Side-chain swaps in a nanobody against a CSD domain-containing protein

Target, a CSD domain-containing protein: MVKGTVKWFNATKGYGFLSTEDGQDVFVHFSALEDNGEFRTLDEGQAVEFEIVEGEKGPQASNVVKL

Starting nanobody, numbered sequentially along the chain: QVQLVESGGGLVQAGGSLRLSCAASGRIPNKIGMGWFRQAPGKEREIVGAIVIPIGFPYYADSVRGRVTISRDYAQNTVYLQMNSLKPEDTAVYYCAALVILDDDGGRQRPKREYWGQGTQVTVSS

Predicted starting complex, target first:
Amino acid sequence: MVKGTVKWFNATKGYGFLSTEDGQDVFVHFSALEDNGEFRTLDEGQAVEFEIVEGEKGPQASNVVKL
Amino acid sequence: QVQLVESGGGLVQAGGSLRLSCAASGRIPNKIGMGWFRQAPGKEREIVGAIVIPIGFPYYADSVRGRVTISRDYAQNTVYLQMNSLKPEDTAVYYCAALVILDDDGGRQRPKREYWGQGTQVTVSS
């Protein structure tokens, strides 16, 4: 698990980008968000923990938890 | 102030069906999603299913996949949850929720607000 913040997230399209503490941008799809009893959306600046996995188009987030 | 009101809950035998309704008591500007959530006694609230945009496909929790369907009546500002093949494990308080964007600038998301209903009890007996 790495820590980061939500760079941006478009709730209508269901995807966005996270930034790690060291400045890496990581793609996030809404399906990667763990169920916390809320809509699967993120707000800009939200603190998160997540795993980075290799996808077809590069690294992407997995098991995203809002902090 | 907008309020969401759930109805259609009740007691049903396992294998039965229920249709829950959620009506808004006022206009919800910039609404982009509607969803159903549930909370069983002693458990955390979980998503049942939601649809984020009118033309997007809905998403459902694995525990209910194939047994529930979300639909909307835009003229009546109402969302429905059709539940079939109900199991005792589906016993919970079911909440309707709406997702609203407070300030839409054409694609960049702004602070969002969620509106929640008071819940309706669904009890599935064996």

All structures and outcomes here are computed predictions, and none has been tested in the laboratory.

Step 1. What happens when the binder's CDR3 takes the swap Lys112 to Phe? Result: The variant ranks worse than the starting design, which remains the reference, meaning the best design so far. A flexible, positive side chain gives way to an aromatic ring, but neither design is placed reliably on the target, so no contact explains the drop.

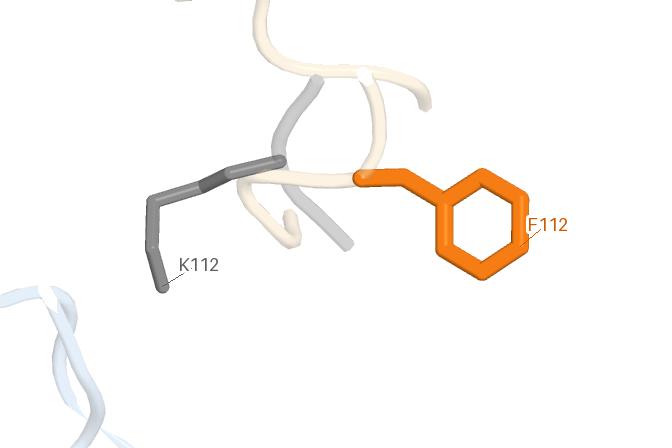
Lys112 to Phe, with the old binder laid onto the new pose, the old side chain gray and the new one orange; target residues, blue in the close-ups, are too distant to appear here. Each close-up shows one of several predicted models, with close polar atoms joined by dashes; the text follows the consensus of the predictions, so the two can differ.

Step 2. How does the binder fare with Gly35 to Ala in CDR1, plus Val52 to Thr and Ile53 to Arg in CDR2? Result: The calculation disfavors the set, and it is dropped. The swaps add a methyl group at position 35 and make two hydrophobic CDR2 positions polar or charged. The binding mode stays uncertain, and their effects cannot be separated.

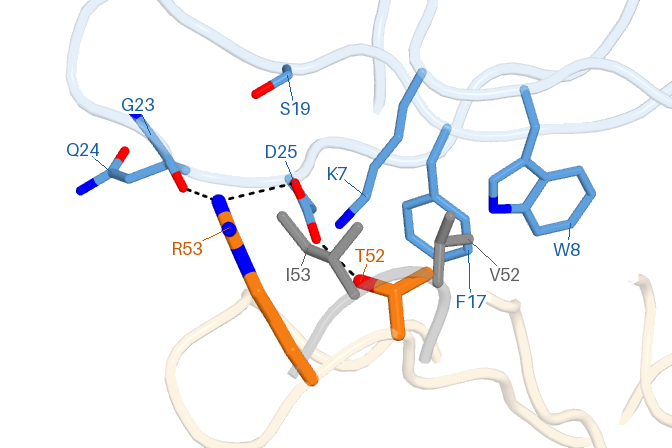
Val52 to Thr and Ile53 to Arg, with the old binder overlaid on the new pose, near target residues including Trp8, Phe17 and Asp25.

Step 3. What does a charge reversal in the binder's CDR3, Arg108 to Asp, do? Result: It scores below the reference. A long, positive side chain becomes short and negative, but without a dependable pose the loss cannot be tied to any charge on the target.

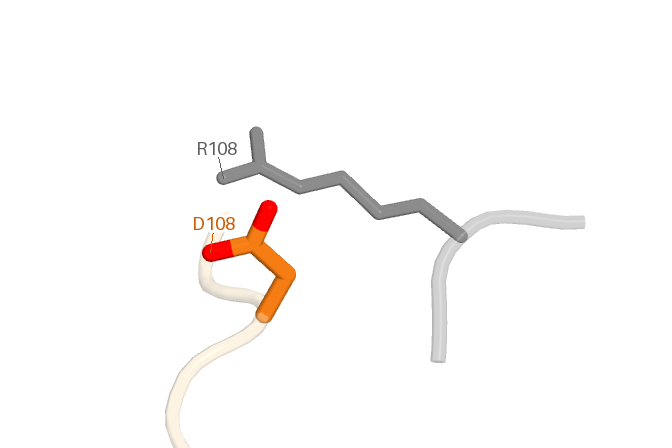
Arg108 to Asp, with the old binder overlaid on the new pose and no target residue in range.

Step 4. How does Leu99 to Asn, also in the binder's CDR3, compare? Result: Computed binding goes down. A polar amide replaces a hydrophobic side chain of similar size. The placement is unresolved both before and after, which leaves the cause open.

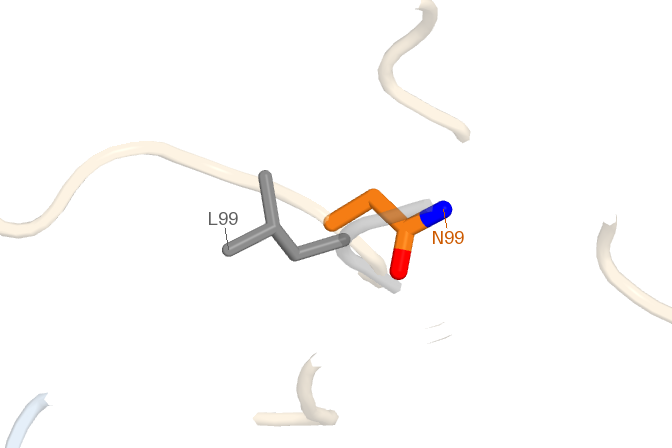
Leu99 to Asn, with the old binder overlaid on the new pose and no target residue near enough to draw.

Step 5. What comes of combining Tyr59 to Arg in the binder's CDR2 with Leu99 to Val and Ile101 to Thr in CDR3? Result: The combination ranks worse, so the starting design is still the reference. It trades an aromatic ring for a charge and trims two hydrophobic side chains. Again, there is no trustworthy interface to interpret.

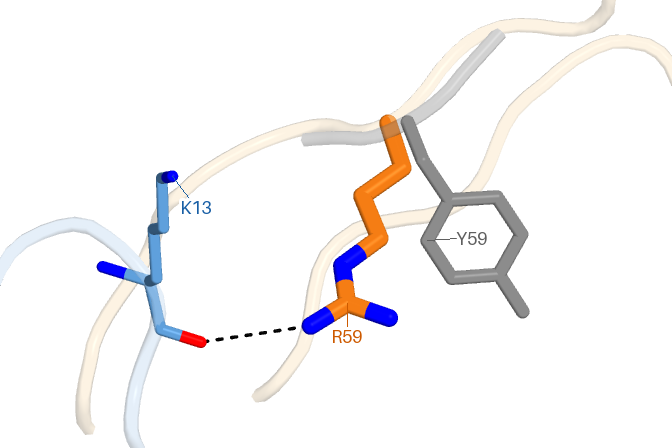
Tyr59 to Arg near target Lys13, with the old binder overlaid on the new pose.

Step 6. What if the binder takes Gly33 to Gln in CDR1, Val52 to Met in CDR2 and Glu114 to Lys in CDR3? Result: The variant ranks far better and becomes the reference, carrying all three swaps forward. A well-defined pose now appears. Gln33 rests against target Phe39 and hydrogen-bonds to the backbone of target Arg40, using a side chain that glycine lacks. Met52 lies against target Phe30, a pairing that suits its flexible, nonpolar chain. Lys114 touches target Phe39 and forms a salt bridge with target Glu38, which the former glutamate might have repelled. Because the swaps arrive together, no single one earns the credit.

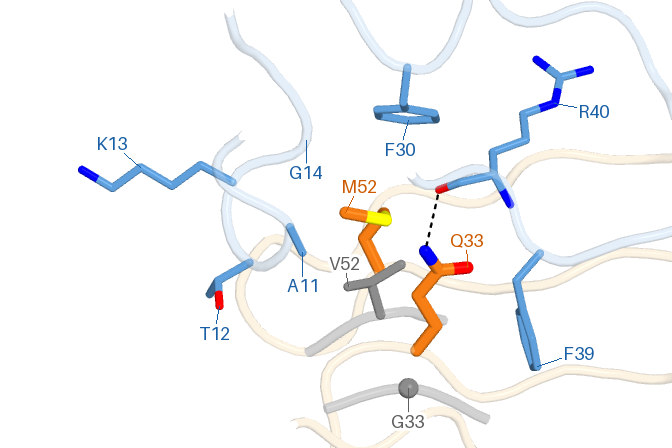
Val52 to Met and Gly33 to Gln, with target residues including Phe30, Phe39 and Arg40.

Step 7. What is the effect of Lys114 to Thr in the binder's CDR3? Result: The ranking is about the same, and the reference keeps Lys114. The shorter threonine gives up the salt bridge to target Glu38 and only grazes target Phe39. The bridge therefore seems dispensable, which suggests that the previous gain owes more to Gln33, Met52 or the removal of Glu114.

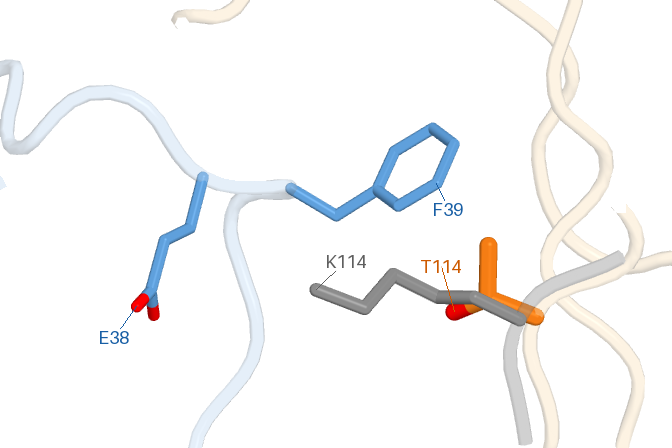
Lys114 to Thr beside target Glu38 and Phe39.

Step 8. How does the calculation treat Ala50 to Ser in the binder's CDR2? Result: The swap is predicted to be severely damaging. Serine sits against target Phe39 as alanine does, but contacts vanish elsewhere. Binder Ile32 leaves target Ala11, binder Tyr59 loses its hydrogen bond to the backbone of target Arg40, and the backbone of binder Asp62 loses its bond to target Asp35. A plausible reading is that a hydroxyl fits poorly beside the aromatic ring and shifts the wider interface.

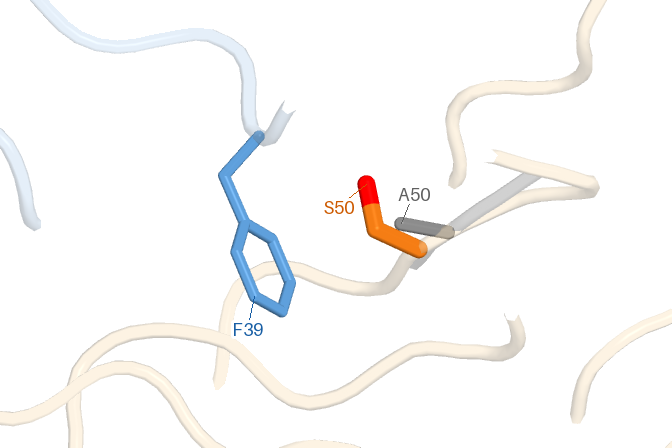
Ala50 to Ser next to target Phe39.

Step 9. Where does Pro54 to Ala, in the same binder loop, leave the design? Result: It scores above the reference and takes its place, so Ala54 is carried forward. Proline presses against target Thr12, whereas alanine hardly reaches it, so the contacts do not account for the gain. Removing proline's backbone constraint may let CDR2 settle more comfortably.

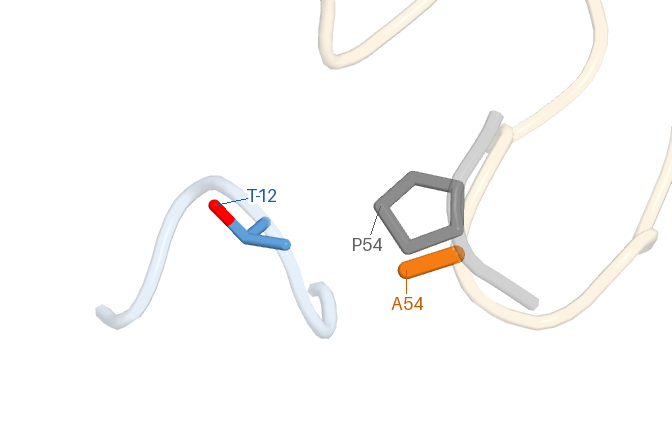
Pro54 to Ala beside target Thr12.

Step 10. What follows from Ile32 to Gln and Gln33 to Val in the binder's CDR1, together with Ala97 to Phe in CDR3? Result: The calculation strongly disfavors the variant, which no longer has a reliable pose. In the reference, Ile32 covers target Ala11 and Thr12, while Gln33 and Ala97 both meet target Phe39. Valine cannot make glutamine's side-chain hydrogen bond to the backbone of target Arg40, position 32 turns polar, and a ring at 97 may crowd Phe39. Any of these could contribute.

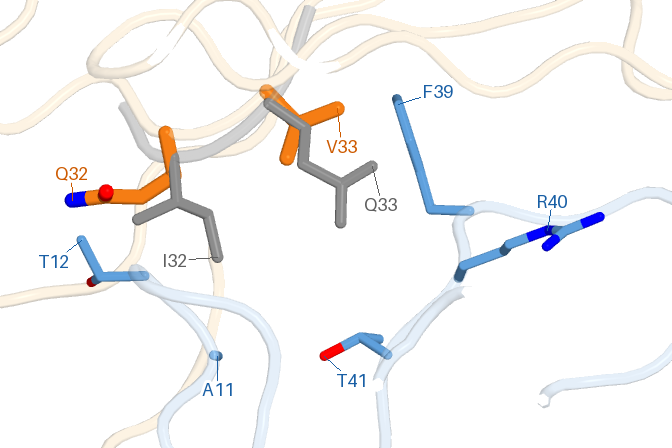
Ile32 to Gln and Gln33 to Val, with the variant laid onto the earlier pose, near target Ala11, Thr12, Phe39 and Arg40.

Step 11. How do three swaps in the binder's CDR3, Ala97 to Ile, Arg108 to Lys and Lys114 to Arg, perform together? Result: Computed binding goes down, and none is kept. Position 97 still contacts target Phe39, and position 108 still just brushes target Glu44. Arg114 retains the salt bridge to target Glu38 but loses lysine's contact with Phe39, and binder Leu99 parts from target Thr41. Since threonine is tolerated at 114 with little Phe39 contact, extra bulk at 97 is a reasonable suspect, though it is not tested alone.

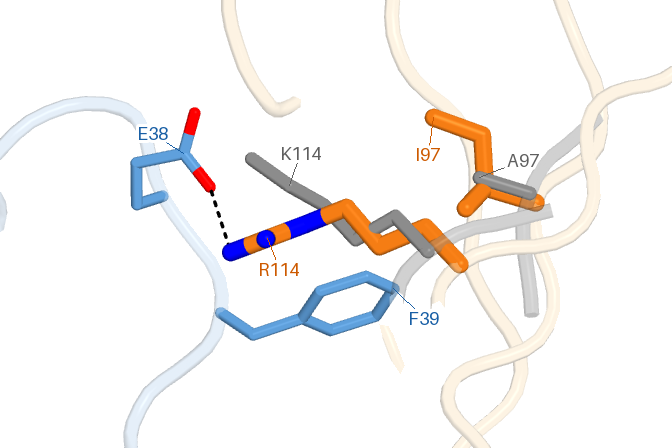
Lys114 to Arg and Ala97 to Ile, with target Glu38 and Phe39.

Step 12. What does Asp105 to Ser do in the binder's CDR3? Result: It scores about level with the reference, which stays as it is. Neither side chain keeps up a contact with the target, which probably explains why removing this negative charge matters so little.

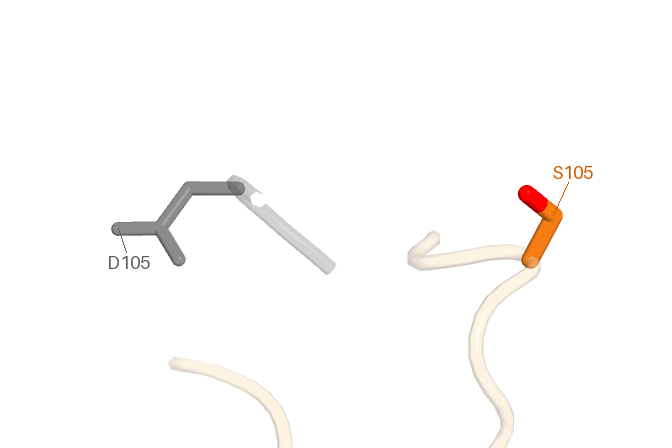
Asp105 to Ser, with the old binder overlaid on the new pose and no target residue nearby.

Step 13. How does the binder respond to Asn30 to Ser in CDR1, with Ile101 to Leu and Pro111 to Glu in CDR3? Result: The set is predicted to be tolerated, ranking about the same, and is not adopted. Positions 30 and 111 have no lasting target partner before or after. Ile101 skims target Ala11 and Thr12, and leucine skims only Thr12. All three sites appear peripheral.

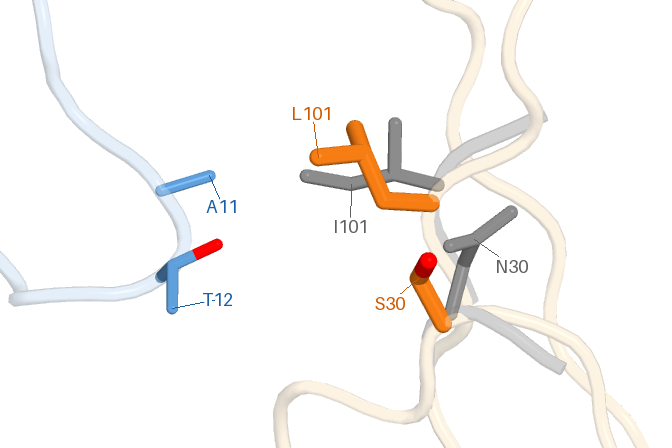
Ile101 to Leu and Asn30 to Ser, with target Ala11 and Thr12.

Step 14. What about Tyr59 to Arg in the binder's CDR2, alongside Ile101 to Asn and Lys114 to Trp in CDR3? Result: The variant ranks far worse, and its placement becomes uncertain. In the reference, Tyr59 lies against target Phe30 and Arg40 and hydrogen-bonds to the Arg40 backbone, so arginine would bring a positive charge near another. Ile101 has only glancing contacts to lose. Tryptophan at 114 removes the salt bridge to target Glu38 and adds bulk by target Phe39, so the blame may be shared.

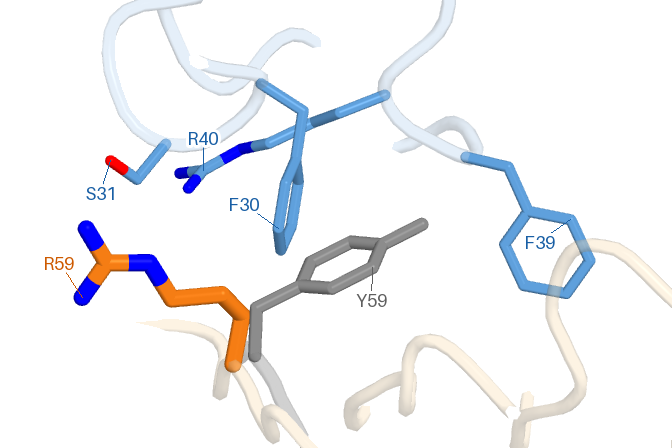
Tyr59 to Arg, with target Phe30, Ser31, Phe39 and Arg40.

Step 15. What happens when the binder's Tyr59 to Arg comes with Ile32 to Phe in CDR1 and Lys112 to Ser in CDR3? Result: Computed binding falls steeply, and no dependable pose remains. In the reference, Lys112 runs along target Thr41, hydrogen-bonds to the backbone of target Leu42 and forms a salt bridge with target Asp43. A short, neutral serine is unlikely to replace all that. Phenylalanine may also fit target Ala11 and Thr12 less well than isoleucine, and the Tyr59 ring is gone too, so the cause is not isolated.

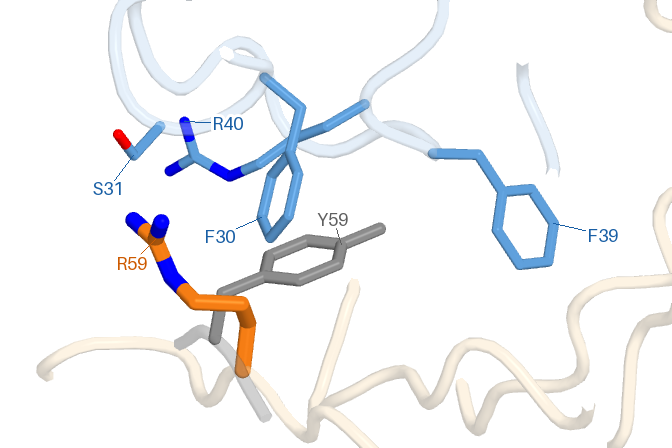
Tyr59 to Arg among target Phe30, Ser31, Phe39 and Arg40.

Step 16. How do Ile55 to Met and Tyr59 to Arg in the binder's CDR2 fare with Leu99 to Tyr in CDR3? Result: The variant scores far below the reference. Met55 settles against target Lys13, where isoleucine only grazes Lys13 and Phe30. Tyr99 keeps leucine's contacts with target Phe39 and Thr41, but binder Lys112 loses its packing against Thr41. Arg59 still meets target Phe30 and Arg40 and now touches Ser31, with its hydrogen bond going to the backbone of Ser31 instead of Arg40. Its charge sits close to that of Arg40. Repulsion would fit the other losses involving Arg59, although that swap is never made alone.

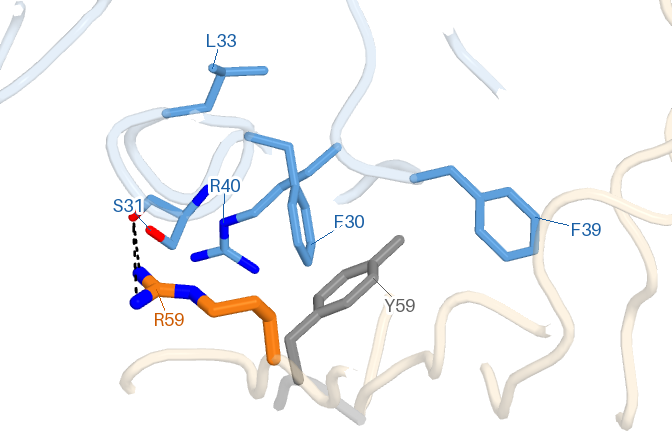
Tyr59 to Arg, with target Phe30, Ser31, Leu33, Phe39 and Arg40.

The best design overall is the reference from step 9, which carries Gly33 to Gln, Val52 to Met, Pro54 to Ala and Glu114 to Lys. It ranks far better than the start and has a confidently predicted interface.

Final sequence: QVQLVESGGGLVQAGGSLRLSCAASGRIPNKIQMGWFRQAPGKEREIVGAIMIAIGFPYYADSVRGRVTISRDYAQNTVYLQMNSLKPEDTAVYYCAALVILDDDGGRQRPKRKYWGQGTQVTVSS

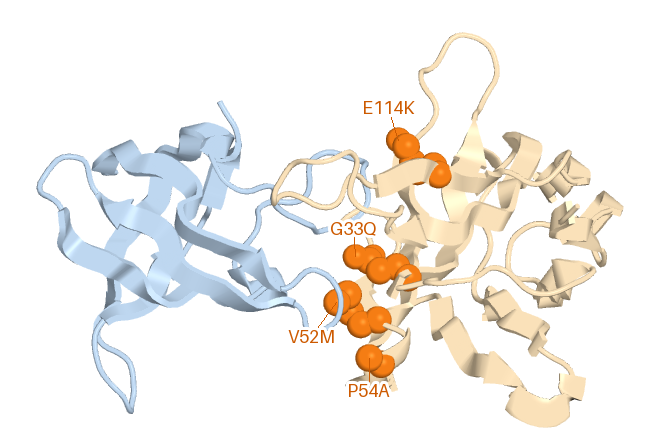
The whole final complex, with the target pale blue, the binder pale orange and the side chains that differ from the start shown as orange spheres.

What does this target want from a binder? The predictions favor a close, largely nonpolar fit around target Phe39, supplied by binder Phe37, Ile47, Ala50, Ala97 and Leu99, with Gln33 adding both packing and a hydrogen bond to the backbone of target Arg40. Alanine is preferred to serine at binder position 50, and a small side chain probably suits 97 too. Target Phe30 is met by hydrophobic and aromatic side chains, binder Met52, Phe57 and Tyr59, the last also bonding to the Arg40 backbone. In the same loop, alanine is favored over proline at 54.

Around this core, the favored design keeps aliphatic Ile32 against target Ala11 and Thr12, and long, positive Lys112 along target Thr41 to Asp43. Binder Lys114 complements target Glu38, though threonine does about as well, and the swaps tolerated at binder positions 30, 101, 105 and 111 bring no gain. The clearest thing to avoid is a hydroxyl at 50. On the less certain evidence of combined swaps, the predictions also argue against arginine at 59, bulk at 97, and giving up the side chains of Ile32, Gln33 or Lys112.